# Antibody Fv design against a DUF7489 domain-containing protein

The target is a DUF7489 domain-containing protein from Actinomycetes: MPLEDAWSGTVVKKSRGLLDGSNLYRRVVVRTDQDQTGKLKVDRDLWDELQLGDRLVKQAGEPPRKA

The starting Fv, numbered sequentially along each chain: VH: QVQLVQSGAEVKKPGASVKVSCKASGYTFTSSIMNWVRQAPRQGLEWMGMIIPGSGYTRYAQKFKDRVTMTRDTSTSTVYMELSSLRSEDTAVYYCARTIYENKEIRMDYWGQGTLVTVSS VL: DIVMTQTPLSLSVTPGQPASISCRSSESLVDEYGYNQLYWYLHKPGQPPQLLIYLASKRFSGVPDRFSGSGSGTDFTLKISRVEAEDVGVYYCMQLDDLPLTFGGGTKVEIK

Computed backbone of the complex, before any changes:
Amino acid sequence: MPLEDAWSGTVVKKSRGLLDGSNLYRRVVVRTDQDQTGKLKVDRDLWDELQLGDRLVKQAGEPPRKA
Amino acid sequence: QVQLVQSGAEVKKPGASVKVSCKASGYTFTSSIMNWVRQAPRQGLEWMGMIIPGSGYTRYAQKFKDRVTMTRDTSTSTVYMELSSLRSEDTAVYYCARTIYENKEIRMDYWGQGTLVTVSS
Amino acid sequence: DIVMTQTPLSLSVTPGQPASISCRSSESLVDEYGYNQLYWYLHKPGQPPQLLIYLASKRFSGVPDRFSGSGSGTDFTLKISRVEAEDVGVYYCMQLDDLPLTFGGGTKVEIK
């Protein structure tokens, strides 16, 4: 299920996906504080900084950021 | 019509290398992804890795990472898969298969005819 | 790696009768856009695998309408409403959500 526009959660997986055709994009899987699991694309710099177990915060209308 | 034509069967000894080719036609070679998938006798299908022909970018399954190299030649619309340090358990039919993104949908739709590689002492 | 588990391992079907094949994934195959990245293939001896169903439920070009796919998340089903002789072979599910791409173990369908 796609995540809502605002949430806080924990990174449980990092991966690279094929979905947008001719390139690999950067994805994380997050378990939110409401115990929902969702996937999202993140930019390269954030993806490179994140580790499993890190906290991630998403506010409405803004990109996610490491907490 | 989309067509993937692979090189012919190979017989190899343990420790050797094999290089299989897959020539693509009937679509824009550089706008897709090419996968390599194998099937050993009495076994299922196993993904080995992929190459993006437009950039040369590759990803390999961890099992093969140290032994496989995938390359392409855009002038001949051909991808290559080279597997080194062959063992008897590498005996399999090797397939190329394209992944395409069209109309916001992704699918792995067309496969080459397969190349039998036999590794025996 | 996402593990794909198919059941049953084999089916022996009277011609004209339905068949149903289950595929379960160890992780959700729903992507960030809501698509189920689940695919069904038929592999006949001497031929390459052929795509039947993409994105869990869409029939590929030329595939008869007796084939249908359903399910979401981690549980998926391929149904053949009336099995015909040309449907004999090994059926595989495959996921395209995360690398490495992984296949189910296969379901052999035979005519009895």

All structures and binding effects described here are computed, and none has been measured.

Round 1. In light-chain D31I/Y33G/L96R, the outgoing Tyr33 rests on target Leu19, Asp31 grazes target Arg27 and Lys39, and Leu96 brushes target Leu18. With these replacements, the binder is expected to bind less tightly than the starting design, which remains the reference. No reliable pose emerges. Lost aromatic packing and added positive charge near a basic surface are both plausible causes.

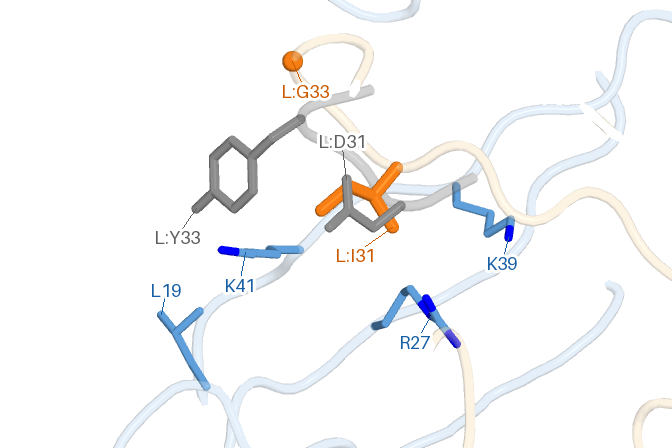
Light-chain D31I/Y33G with target Leu19, Arg27, Lys39 and Lys41, showing old side chains in gray, new ones in orange and target residues in blue. These views use one predicted model apiece and draw its polar contacts as dashes; the text follows the consensus of the predictions, so the two can differ.

Round 2. Light-chain D98R/L99T replaces an aspartate that forms a salt bridge with target Lys13 and hydrogen-bonds to target Ser15, plus a leucine lying against target Leu18. The takeaway is that predicted binding deteriorates sharply. The variant cannot be placed with confidence, but arginine would presumably repel the lysine that aspartate attracts.

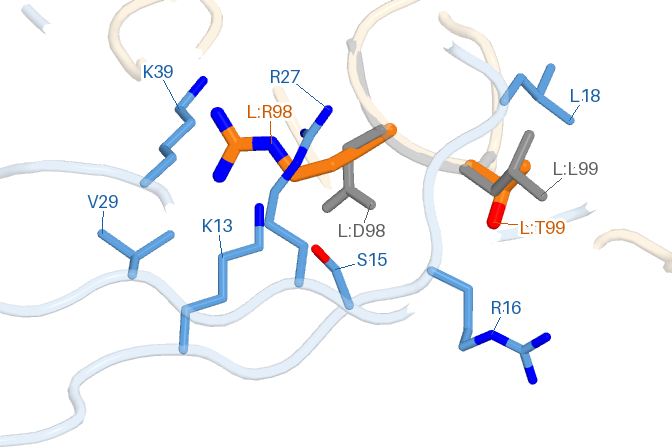
Light-chain D98R/L99T laid onto the reference pose, with target Lys13, Ser15 and Leu18.

Round 3. Light-chain S28T/L29F alters two neighbors of target Lys39: Ser28 makes a backbone hydrogen bond to it, and Leu29 just reaches it. For this pair, predicted binding goes down. The pose is uncertain, so it is only a guess that extra bulk distorts CDR-L1.

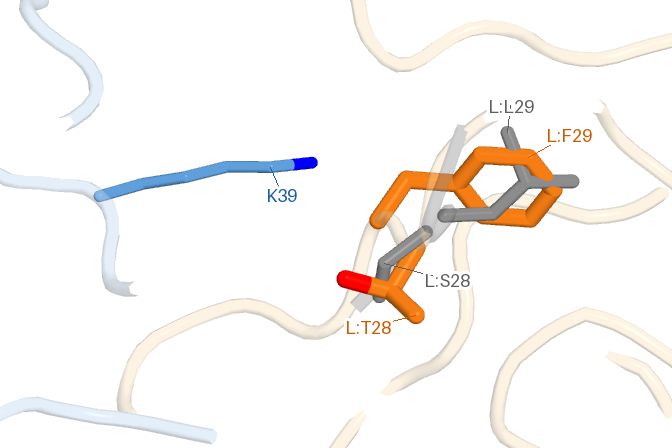
Light-chain S28T/L29F laid onto the reference pose, with target Lys39.

Round 4. Light-chain S28V/D31T/D97R revisits Ser28 and Asp31 and replaces Asp97, which forms salt bridges with target Arg27 and Lys39 and a backbone hydrogen bond to that arginine. Per the model, binding moves far downward from the reference. There is no dependable pose, though placing arginine between basic target residues is the likeliest cause.

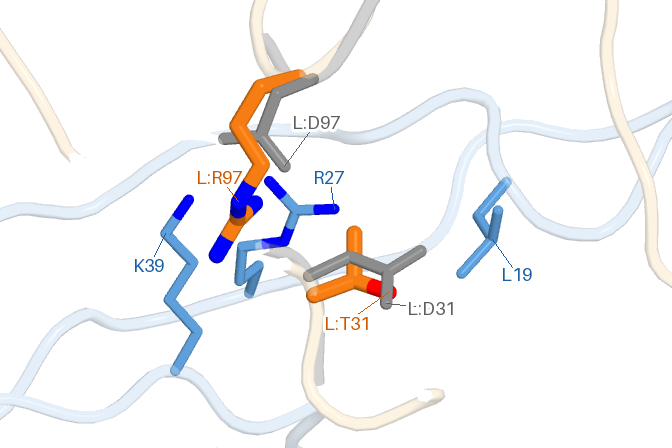
Light-chain D31T/D97R laid onto the reference pose, with target Leu19, Arg27 and Lys39.

Round 5. Light-chain S28E/L29W/D98S changes the pair beside target Lys39, along with the aspartate that holds target Lys13 and Ser15. With these replacements, the binder is expected to bind less tightly. No convincing pose is found. Serine cannot keep the salt bridge, but the bulky tryptophan could also contribute.

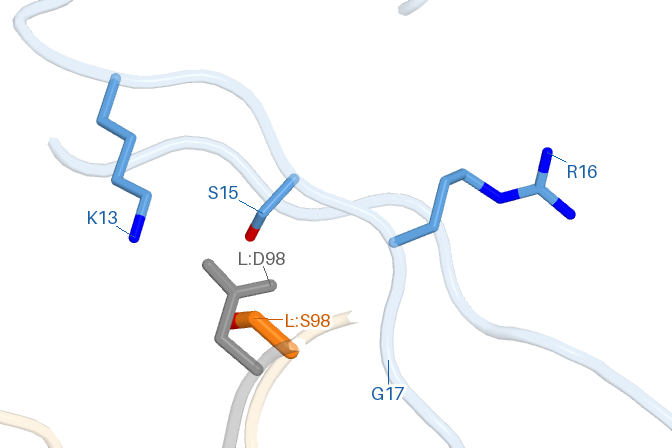
Light-chain D98S with target Lys13, Ser15, Arg16 and Gly17.

Round 6. Heavy-chain Y57S comes with light-chain E32F/Q37N. Of the old residues, only light-chain Glu32 makes steady contact, pairing with target Arg27, hydrogen-bonding to target Tyr25 and lying against that ring and target Lys39. The upshot is that predicted binding deteriorates. The new contacts are unresolved, but phenylalanine can supply neither the charge nor the hydrogen bond, which probably matters.

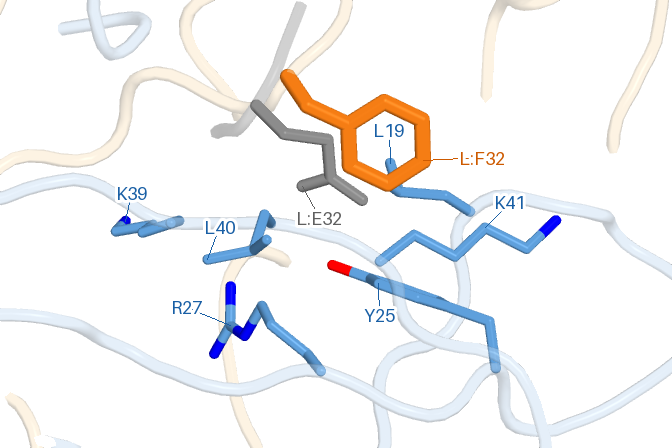
Light-chain E32F with target Tyr25, Arg27 and Lys39.

Round 7. Light-chain L29I/G34A/D97K replaces the aspartate bridging target Arg27 and Lys39, while Leu29 and Gly34 only skim target Lys39 and Pro2, respectively. Here, predicted binding goes down steeply. No trustworthy pose results, but the parallel with round 4 suggests that light-chain position 97 tolerates positive charge poorly.

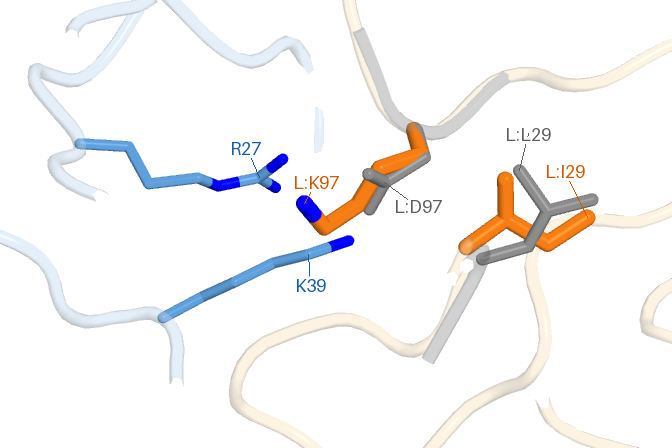
Light-chain L29I/D97K laid onto the reference pose, with target Arg27 and Lys39.

Round 8. In heavy-chain G54K/I106L, the glycine has no steady contact and the isoleucine sits against target Leu18 and Leu19. Per the model, binding moves upward, and this variant becomes the reference. Heavy-chain Lys54 brushes target Ser22, and heavy-chain Leu106 keeps only the packing against target Leu18. Meanwhile, heavy-chain Met50 takes over from Arg59 against target Leu24. Subtle repacking may help, but the contacts do not clearly explain the gain.

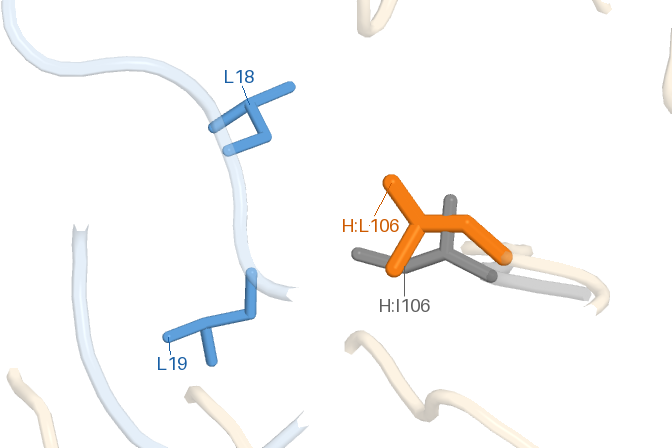
Heavy-chain I106L with target Leu18 and Leu19.

Round 9. Heavy-chain M50L/Y57F changes two residues that both lean on target Leu24 in the new reference. With this pair, the binder is expected to bind less tightly. The leucine merely grazes target Leu18 and the phenylalanine has no steady partner, although light-chain Leu99 now reaches target Leu24. Even conservative replacements seem to loosen the CDR-H2 packing, perhaps because methionine's reach or tyrosine's hydroxyl helps it fit.

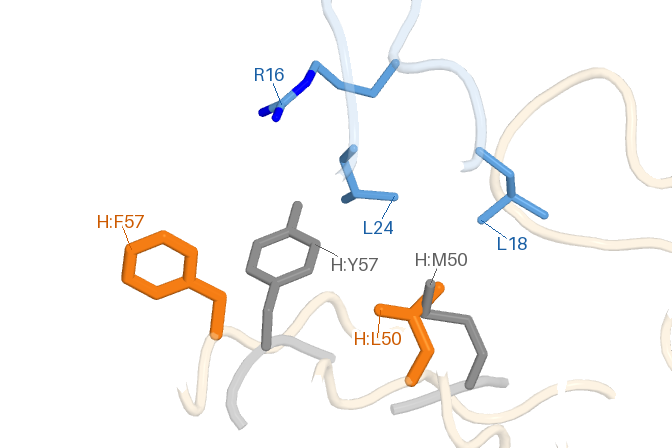
Heavy-chain M50L/Y57F with target Arg16, Leu18 and Leu24.

Round 10. Heavy-chain K54G/L106I restores the starting residues beside target Ser22 and Leu18, while light-chain D98V replaces the partner of target Lys13 and Ser15. The takeaway is that predicted binding deteriorates greatly, and no pose is well defined. The loss looks larger than undoing round 8 would explain, which implicates the missing aspartate, in line with rounds 2 and 5.

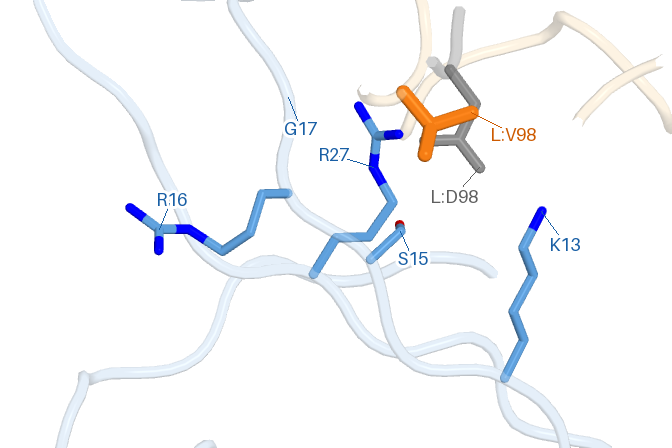
Light-chain D98V with target Lys13, Ser15 and Arg27.

Round 11. In heavy-chain I33T/T99V/Y101G, Ile33 and Thr99 have no steady contacts, and Tyr101 lies against target Asp20. For this set, predicted binding goes up substantially, making it the reference. The new threonine and valine both pack against target Leu18. The threonine also hydrogen-bonds to the backbone of target Gly21 through its side chain and main chain, and the new glycine makes a main-chain bond there too. Heavy-chain Asn103 and Lys104 gain backbone bonds with target Leu19, and heavy-chain Ile52 reaches target Leu24. Removing the ring plausibly lets CDR-H3 settle against the target loop, though no replacement can be credited alone.

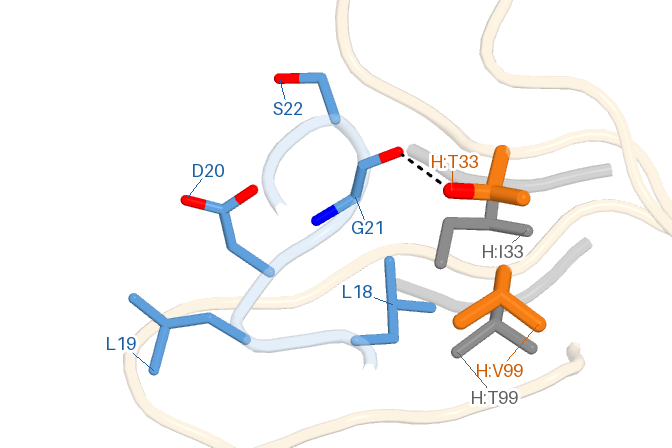
Heavy-chain I33T/T99V with target Leu18 through Ser22.

Round 12. Heavy-chain T33S trims the threonine at target Leu18 and Gly21, and light-chain E32W replaces the glutamate nestled among target Tyr25, Arg27, Lys39 and Leu40. Per the model, binding moves far downward from the reference. Serine keeps only the main-chain bond to target Gly21, and tryptophan trades the glutamate's contacts for packing against target Lys41. Heavy-chain residues 101, 103 and 104 lose their main-chain pairing with the target loop. Either replacement could be responsible, and a new salt bridge from light-chain Asp98 to target Arg27 apparently cannot compensate.

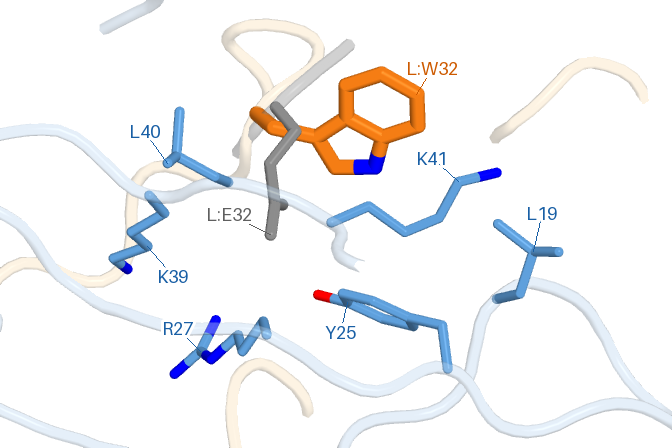
Light-chain E32W with target Tyr25, Arg27, Lys39, Leu40 and Lys41.

Round 13. Heavy-chain S32L/G101K replaces a serine that skims target Gly21 and Ser22, and the glycine bonded to target Gly21. The upshot is that predicted binding deteriorates markedly. Lysine lies against target Asp20, as the earlier tyrosine did, and the main-chain bonds from CDR-H3 to target Gly21 and Leu19 disappear. This suggests that a large side chain at heavy-chain position 101 holds the backbones apart, although the leucine may share the blame.

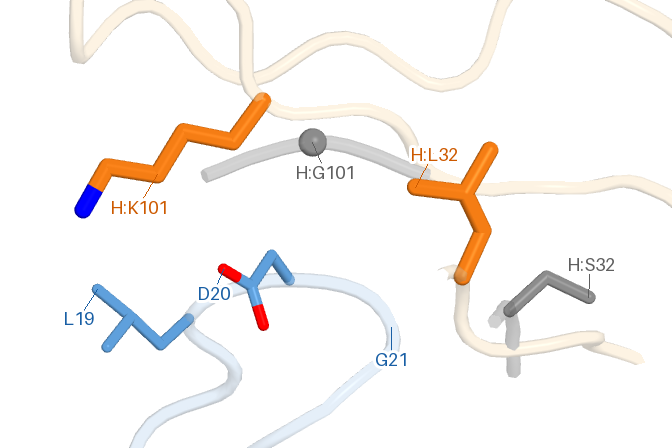
Heavy-chain S32L/G101K with target Leu19, Asp20 and Gly21.

Round 14. Heavy-chain S31N/S32K enlarges two serines in glancing contact with target Gly21 and Ser22. Here, predicted binding goes down a long way. The new side chains remain peripheral, yet heavy-chain Gly101 and Asn103 lose their backbone bonds and heavy-chain Ile52 leaves target Leu24. Taken with round 13, this hints that bulk at heavy-chain position 32 indirectly unseats the neighboring loops.

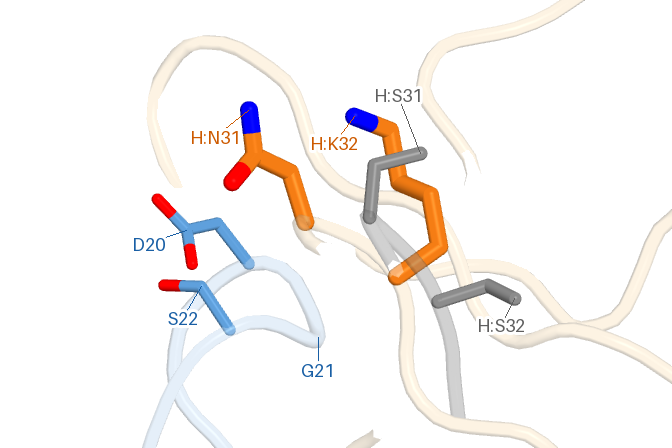
Heavy-chain S31N/S32K with target Asp20, Gly21 and Ser22.

Round 15. Heavy-chain S31T/N103Y changes a serine grazing target Gly21 and Ser22, and an asparagine whose backbone bonds to target Leu19. Per the model, binding moves neither clearly up nor down, so the reference stands. Both positions keep their contacts. The tyrosine is probably tolerated because the bond here belongs to the main chain.

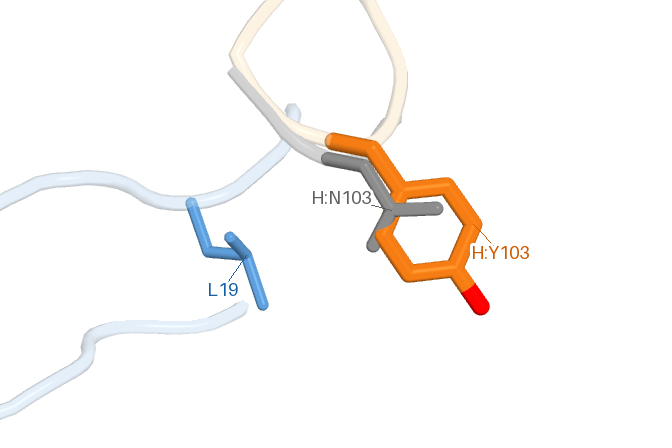
Heavy-chain N103Y with target Leu19.

The best design is the round 11 variant, which carries heavy-chain I33T/G54K/T99V/Y101G/I106L and an unchanged light chain. It has a confidently modelled interface and is predicted to bind far better than the start.

Its sequence: VH: QVQLVQSGAEVKKPGASVKVSCKASGYTFTSSTMNWVRQAPRQGLEWMGMIIPKSGYTRYAQKFKDRVTMTRDTSTSTVYMELSSLRSEDTAVYYCARVIGENKELRMDYWGQGTLVTVSS VL: DIVMTQTPLSLSVTPGQPASISCRSSESLVDEYGYNQLYWYLHKPGQPPQLLIYLASKRFSGVPDRFSGSGSGTDFTLKISRVEAEDVGVYYCMQLDDLPLTFGGGTKVEIK

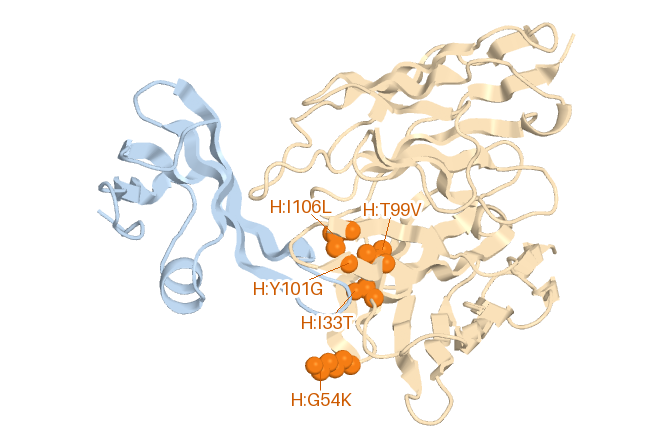
The final complex, with the target in pale blue, the binder in pale orange and side chains that differ from the start as orange spheres.

Against the target's basic patch, the predictions favor acidic light-chain residues: Glu27 and Asp98 for target Lys13, Glu32 for target Arg27 and Tyr25, and Asp97 for target Arg27 and Lys39. Light-chain Ser28 and Val30 add backbone bonds to target Lys39, and light-chain Tyr33 covers target Leu19.

At the target loop from Leu18 to Ser22, they favor close backbone approach and compact packing. Heavy-chain Thr33, Val99 and Leu106 gather around target Leu18, with the threonine also offering a hydroxyl to target Gly21. Heavy-chain Gly101 appears to make room for main-chain bonding by residues 103 and 104, and position 103 accepts asparagine or tyrosine. Heavy-chain Ile52, Lys54 and Tyr57 together cover target Ser22 and Leu24.

The predictions argue against removing the acids at light-chain positions 32, 97 and 98, adding bulk at light-chain position 29 or heavy-chain positions 32 and 101, and disturbing the heavy-chain Met50 and Tyr57 pair. Because every round combines replacements, each of these preferences remains an inference.